The target was bacterial peptide deformylase.

Target sequence: MQNERNKAGSGEPQPMRKVLDCDSPILRKKSKPITKIDDDLIDLIKEMFVIMKTTAPKGIGFAAPQIGELIRLVVIDYGEGEMVFINPEILSREGECIYKEGCLSIPGLWADVKRAEKIRFACTNLRGKRVEGEATGILARVLQHEIDHLDGKLFTDYIEPGQEIELDEGVTLPKRFQEKLMKGDKK

Starting nanobody, numbered sequentially rather than by an antibody scheme: QVKLQQSGGGLVQPGGSLRLSCAASESLSFFRLVGWYRQAPGNQRELVATITLGGKTNYADSVKGRFTISRDNAKNTVYLQMNNLEPGDTAVYYCNLKRYSLHAKDPDYWGQGTQVTVSS

Modelled complex:
Amino acid sequence: MQNERNKAGSGEPQPMRKVLDCDSPILRKKSKPITKIDDDLIDLIKEMFVIMKTTAPKGIGFAAPQIGELIRLVVIDYGEGEMVFINPEILSREGECIYKEGCLSIPGLWADVKRAEKIRFACTNLRGKRVEGEATGILARVLQHEIDHLDGKLFTDYIEPGQEIELDEGVTLPKRFQEKLMKGDKK
Amino acid sequence: QVKLQQSGGGLVQPGGSLRLSCAASESLSFFRLVGWYRQAPGNQRELVATITLGGKTNYADSVKGRFTISRDNAKNTVYLQMNNLEPGDTAVYYCNLKRYSLHAKDPDYWGQGTQVTVSS
Repeated sequence: MQNERNKAGSGEPQPMRKVLDCDSPILRKKSKPITKIDDDLIDLIKEMFVIMKTTAPKGIGFAAPQIGELIRLVVIDYGEGEMVFINPEILSREGECIYKEGCLSIPGLWADVKRAEKIRFACTNLRGKRVEGEATGILARVLQHEIDHLDGKLFTDYIEPGQEIELDEGVTLPKRFQEKLMKGDKK
Repeated sequence: QVKLQQSGGGLVQPGGSLRLSCAASESLSFFRLVGWYRQAPGNQRELVATITLGGKTNYADSVKGRFTISRDNAKNTVYLQMNNLEPGDTAVYYCNLKRYSLHAKDPDYWGQGTQVTVSS
């Protein structure tokens, strides 16, 4: 296994990675499974939580592709503690609900997205054990959003032509998204 | 748009009990913090009690041991059980729900208010 990460174990700080924006081709690629839980992965997890907590506005979910790492890693913290999802997989979906979403890679854009209300999922925990769980509410919403990143999907893919969107003050969308959202076709 | 419907207020004698309810049109699992505030005439609105999604509660000192906040996720309803009511508890009570956003600001939603009057 090639370890290209030079995470300092001696206390030397590493530059924090930047969140990739929606124009990055990396965000459209499928991420690969994690096969080894080593110190480099642990350091990446710690870095991801730092980045997520220092964004303005603060994020509550984060996927490794958003910082250029094409591995199946998701971190979540919506105020109830830090959660790590290694190789997460949705096993089943029940119901549907609509919730307004945003994304660290598309700052200032908000839109309603329909997703499952309840999910069953599997993931590998930090001890390397495969576990299953159920989620509803905000956890289910964030998991579905972040797992999509692992498959190269953005929440904007669910916005219907003509659907109302919300932009923060002073924010303009890239022309590419404006053209997509104004057309009457999702192709 | 989240809609909140409050109920359960009224007039009660000192030492009595009331239970306030606040029903949301959306699952409580989408709210990071739900709670109750109150406002007496001439005063600022003050925190009474909150409960997180994980069940952690917080109470104003003036109501500790007398009031209990709870939630029923199946009914999308938050409750405030008020025991041993005192005249100082007289106020309009408002439920408040703070939503998650995936990032950016967390908007507040307020109920319409429920009058609680404890006779002296």

All structures and changes in binding were computed predictions, and none was confirmed by measurement.

## Mutant 1

The first replacement was A to G at position 104, in CDR3 of the starting binder, whose contacts were unknown because it could not be placed reliably on the target. After the replacement, predicted affinity was about the same, and the start remained the baseline. G104 only grazed target W110.

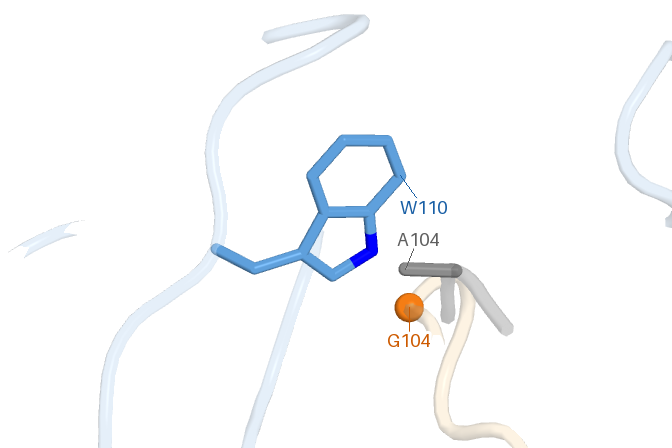
A to G at position 104 near target W110, with the old binder laid onto the new pose (old side chain gray, new orange, target residues blue). Throughout, dashed lines are the polar contacts of just the one model drawn; the text counts only contacts that most of the models share.

## Mutant 2

The starting binder received F to Y at position 30 in CDR1, with S to R at position 101 and A to G at position 104 in CDR3. This mutant showed a large gain in predicted affinity and became the baseline.

Y30 lay against target Y99, G137 and I138. R101 rested on target W110 and formed a salt bridge with E166, despite the nearby positive charge of K100. Since the glycine alone had changed little, the gain probably required Y30, R101 or both.

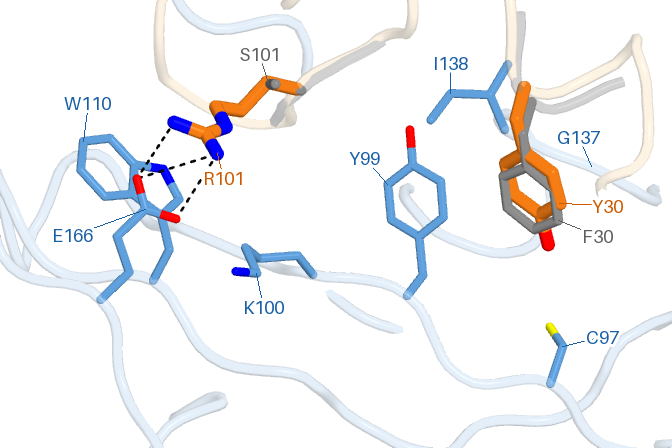
F to Y at position 30 and S to R at position 101, with target Y99, W110, I138 and E166.

## Mutant 3

In CDR3, R to S at position 99 accompanied L to S at position 102. R99 had contacted target Y99, while L102 had nestled among target I60, Y99, E101, V142 and H145, with a backbone hydrogen bond to I60. In predicted binding, this was a large step backward, and no reliable pose emerged. A small, polar serine probably could not fill the leucine's partly hydrophobic pocket, although neither replacement was tested alone.

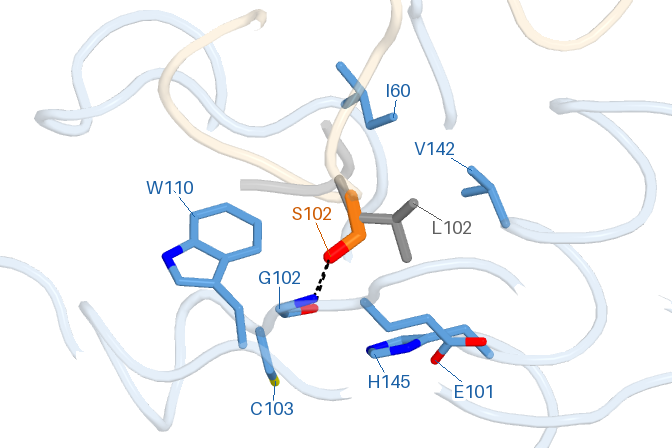
L to S at position 102, with target I60, E101, V142 and H145.

## Mutant 4

G to E at position 104 changed a residue that had lightly touched target P57, K58 and W110. The modelled grip loosened sharply, and the binder's placement became uncertain. The loop may need glycine's small size or backbone freedom here.

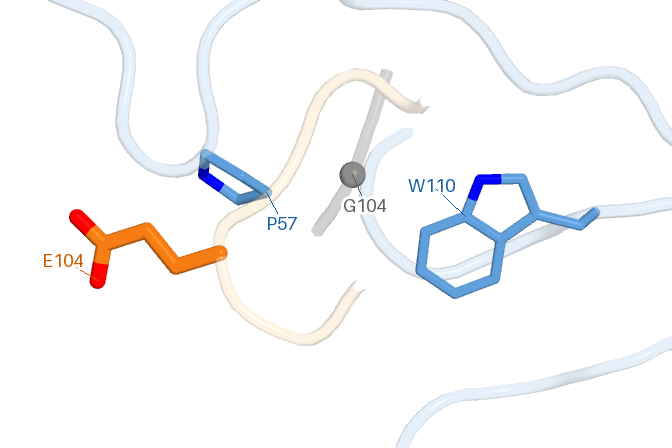
G to E at position 104, laid onto the earlier design's pose, with target P57 and W110.

## Mutant 5

G to Y at position 54 in CDR2 was paired with Y to D at position 100 in CDR3. The G54 backbone had hydrogen-bonded to target E80. Y100 had lain against target Y78 and I138, with hydrogen bonds to Y99 and the Y78 backbone. In the prediction, the pair appeared to compromise binding severely, leaving no dependable pose. Putting a charge in place of an aromatic ring beside hydrophobic residues was a plausible cause, as was crowding at position 54.

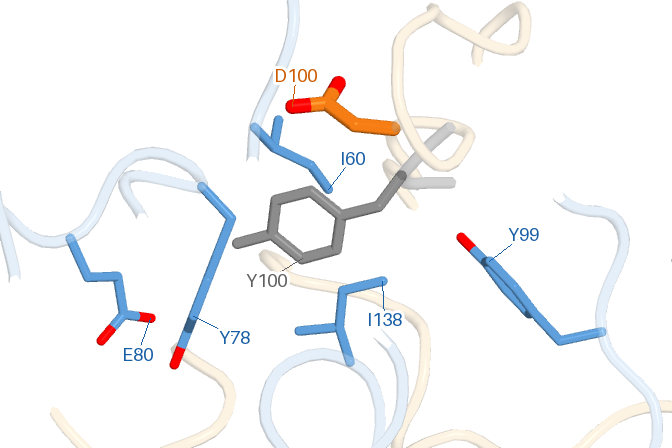
Y to D at position 100, with target Y78, Y99 and I138.

## Mutant 6

Y to F at position 100 and R to H at position 101 changed the residues that had bonded to the target's Y78 backbone and E166, respectively. Put simply, the binder was predicted to stick less tightly.

F100 still met target Y78 and I138 but made no hydrogen bonds, and H101 lost the salt bridge, only brushing target P57 and K58. Binder Y30 gained contact with target C97, but L102 lost its bond to target I60 and contact with H145, and binder H103 its bond to target P57. The lost polar interactions may have helped position the whole loop.

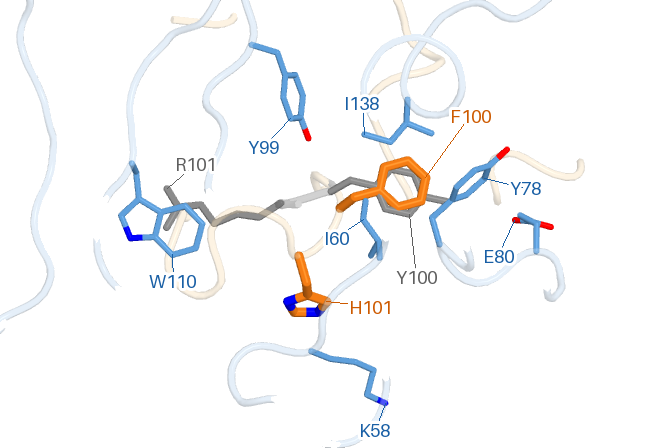
Y to F at position 100 and R to H at position 101, with target K58, Y78, W110 and I138.

## Mutant 7

Y to F at position 100 was next combined with R to G at position 101, removing the hydroxyl bonded to target Y78 and the side chain that had reached W110 and E166. After these replacements, predicted affinity was much lower, with no trustworthy pose. Because only position 101 differed from the preceding mutant, glycine seemed a poorer substitute than histidine, perhaps leaving the loop too flexible.

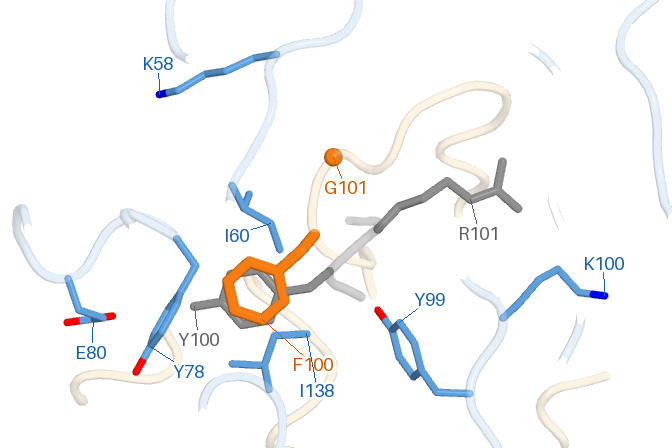
Y to F at position 100 and R to G at position 101, with target Y78, Y99, K100 and I138.

## Mutant 8

The replacements were L to M at position 53, L to V at position 102 and G to A at position 104. L53 in CDR2 had contacted target Y78, L102 had filled the pocket by target I60, and G104 had skimmed target P57, K58 and W110. The mutant showed a large loss in computed affinity and could not be placed reliably. Valine may have been too short for the pocket, but any of the replacements could have contributed.

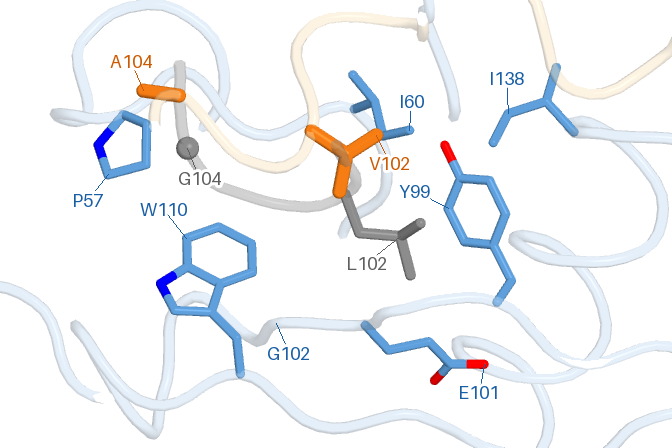
L to V at position 102 and G to A at position 104, with target P57, I60, E101 and W110.

## Mutant 9

S to L at position 29 in CDR1 accompanied K to R at position 56 in CDR2. S29 had grazed target G137 and I138, and K56 had made no lasting contact. In predicted binding, this was an improvement, and the mutant became the baseline.

L29 formed a backbone-to-backbone hydrogen bond with target I138. R56 bonded to the target's G79 backbone and made a salt bridge with E80, to which the binder's L53 backbone also bonded. Arginine's broad, charged head likely suited this acidic loop, although the replacements were not separated.

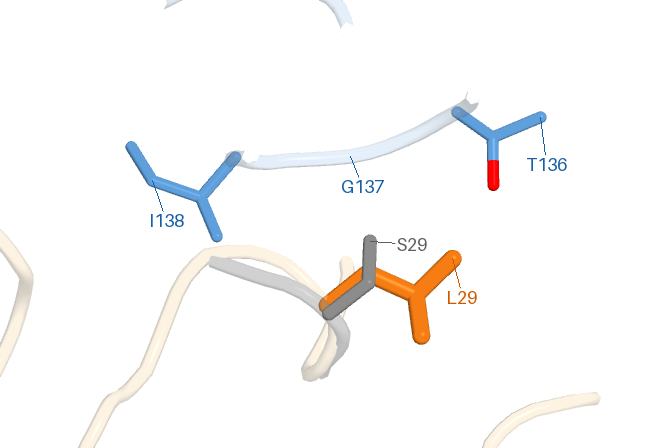
S to L at position 29, with target T136, G137 and I138.

## Mutant 10

G to A at position 104 restored the starting residue where glycine had brushed target P57, K58 and W110. The predicted grip loosened greatly, and the pose became unreliable. That a methyl group cost so much suggested a tight space or a backbone shape favoring glycine. A replacement that had been neutral in the starting binder thus mattered in this one.

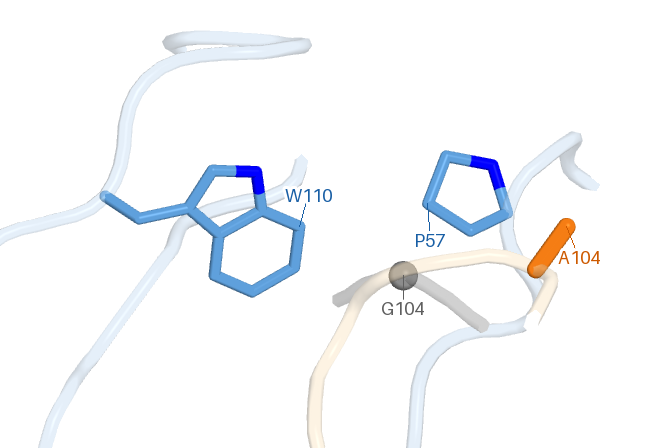
G to A at position 104, with target P57 and W110.

## Mutant 11

L to M at position 53 changed a residue that had lain against target Y78 and E80, its backbone bonded to E80. In the model, this appeared to compromise binding. M53 kept both neighbors and reached target I138, but lost the hydrogen bond. The more flexible methionine may have fitted less snugly despite its wider reach.

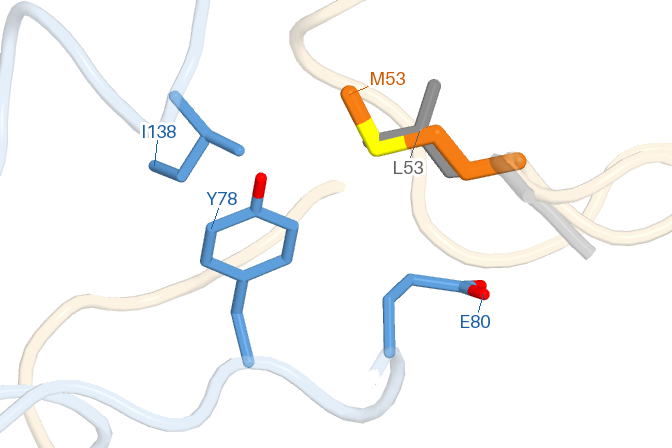
L to M at position 53, with target Y78, E80 and I138.

## Mutant 12

L to T at position 33 and V to A at position 34 altered CDR1 residues that had no stable target contact. The binder was predicted to stick more tightly, and both replacements entered the baseline. Neither new residue engaged the target, but neighboring R32 gained a hydrogen bond to the target's Y78 backbone. Smaller side chains may have let CDR1 settle differently.

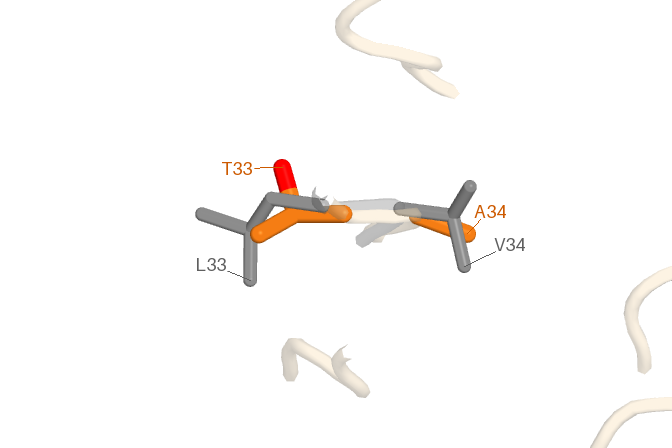
L to T at position 33 and V to A at position 34, with no target residue close enough to draw.

## Mutant 13

L to R at position 29 and G to D at position 54 changed residues whose backbones had bonded to target I138 and E80, respectively. Afterward, predicted affinity was far lower, and no credible pose remained. Aspartate may have repelled target E80, or arginine may have suited the uncharged surface around I138 poorly.

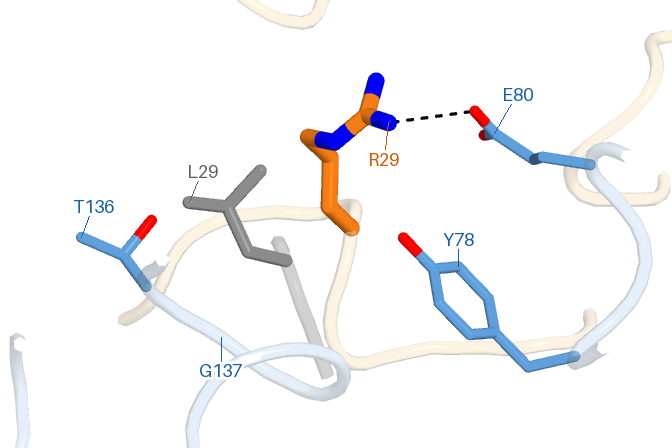
L to R at position 29, with target Y78, E80, T136 and G137.

## Mutant 14

F to V at position 31 altered another CDR1 residue without persistent target contact. The mutant showed a gain in predicted affinity and became the baseline. V31 also stayed clear of the target, but Y30 gained contact with target R141, and H103 with target G61. Meanwhile, R99 eased away from target Y99, and L102 from target H145. The effect was presumably indirect, and these exchanges did not clearly explain it.

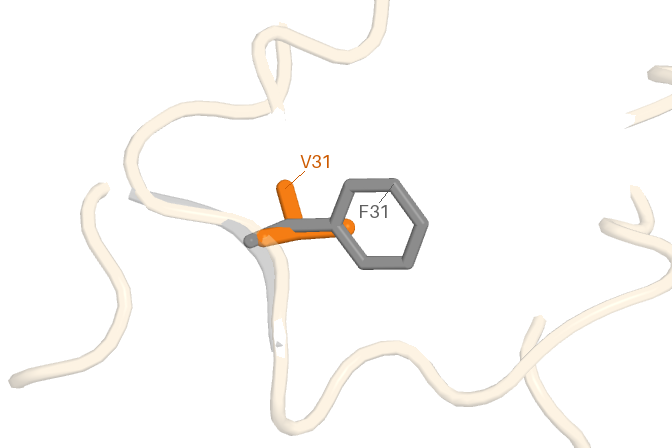
F to V at position 31, with no target residue close enough to draw.

## Mutant 15

L to Y at position 29 was paired with Y to L at position 30. L29 had touched target G137 and bonded to I138, while Y30 had covered target Y99, G137, I138 and R141. In modelled binding, this was a large step backward.

Y29 kept the backbone bond and shifted onto target T136, and binder R99 regained target Y99. However, L30 no longer reached target I138 or R141, suggesting that this patch favored a broad aromatic ring, though Y29 may have shared responsibility.

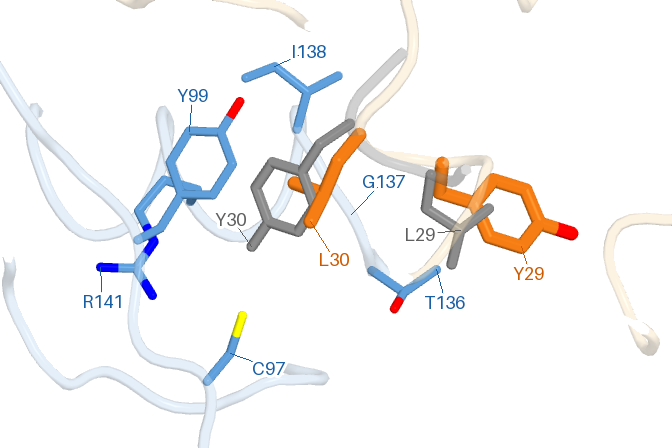
L to Y at position 29 and Y to L at position 30, with target Y99, T136, I138 and R141.

## Mutant 16

L to V at position 29 and L to F at position 53 changed the leucines beside target G137 and Y78, respectively. The predicted grip loosened greatly.

V29 still touched target G137 but lost the bond to I138. F53 left target Y78 and only skimmed E80, T136 and G137, and binder R32 lost its hydrogen bond. A new bond from Y30 to target R141 and renewed contact between R99 and target Y99 did not compensate. Shape therefore seemed to matter beyond hydrophobicity at one or both positions.

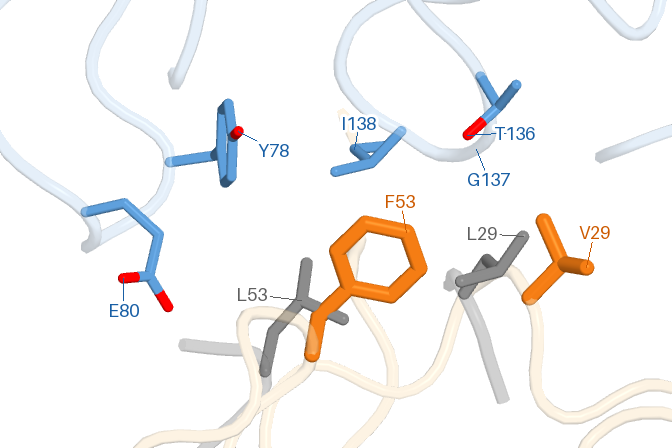
L to V at position 29 and L to F at position 53, with target Y78, E80, G137 and I138.

## Mutant 17

This mutant combined Y to F at position 30, L to I at position 53 and R to G at position 99. Y30 had covered the patch around target I138, L53 had contacted target Y78, and R99 had grazed target Y99. In the prediction, the combination appeared roughly neutral, and the baseline was retained.

F30 kept the tyrosine's contacts and added target C97, I53 met target Y78 and E80, and G99 made no stable contact. Binder R32 lost its hydrogen bond, and L102 its contact with target R141. The Y30 hydroxyl and R99 side chain seemed dispensable, although opposing effects could have cancelled.

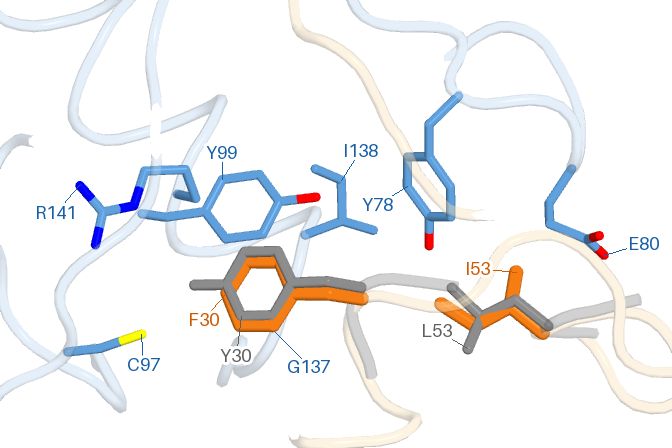
Y to F at position 30 and L to I at position 53, with target Y78, E80, C97, Y99 and I138.

## Mutant 18

Y to E at position 30 and G to H at position 54 changed the ring on target Y99 and I138 and the glycine bonded to target E80. The binder was predicted to stick far less tightly and had no reliable placement. A charge on a largely hydrophobic patch, added bulk in CDR2, or both could have been responsible.

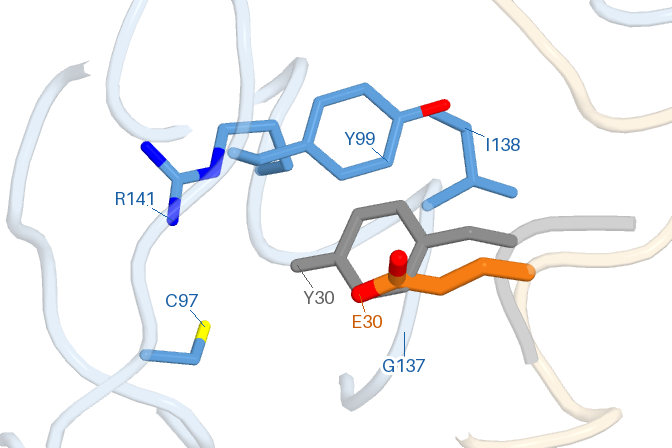
Y to E at position 30, with target Y99, G137, I138 and R141.

## Final design and target preferences

Mutant 14 was the best design overall: QVKLQQSGGGLVQPGGSLRLSCAASESLLYVRTAGWYRQAPGNQRELVATITLGGRTNYADSVKGRFTISRDNAKNTVYLQMNNLEPGDTAVYYCNLKRYRLHGKDPDYWGQGTQVTVSS

It carried L29, Y30, V31, T33, A34, R56, R101 and G104 in place of the starting residues. It was predicted to bind far better than the start, with a confidently modelled interface.

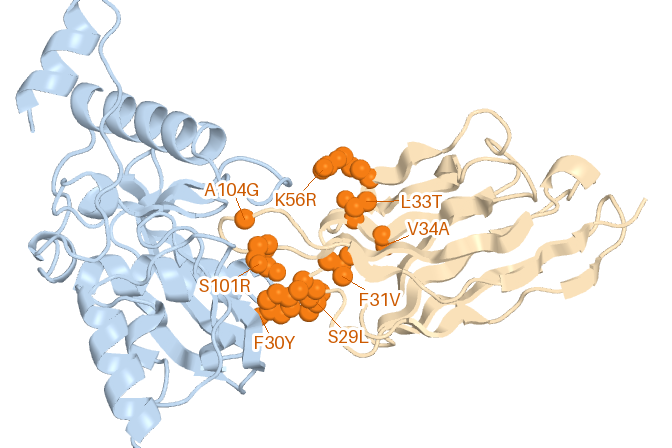
The final complex, with the target pale blue, the binder pale orange and side chains that differ from the start as orange spheres.

The predictions favored a CDR3 with tyrosine at position 100, packing and hydrogen-bonding at target Y78, and arginine at 101, reaching target W110 and E166. Leucine at 102 filled the pocket by target I60 and V142. H103, never varied, lay against target G59, G61 and G102 to L104. Position 104 favored glycine over both alanine and glutamate.

In CDR1, the predictions favored leucine at 29 and an aromatic ring at 30, over target G137 and I138. They also favored smaller residues at 31 and the 33–34 pair, flanking R32 and its bond to target Y78. In CDR2, they favored leucine, or possibly isoleucine, at 53 against target Y78, with glycine at 54 and arginine at 56 engaging target E80.

The clearest things to avoid were a side chain at 104 and methionine at 53. On evidence from combined replacements only, the predictions also disfavored shortening 101 or 102, enlarging 54, and exchanging the rings at 30 or 100 for acidic side chains.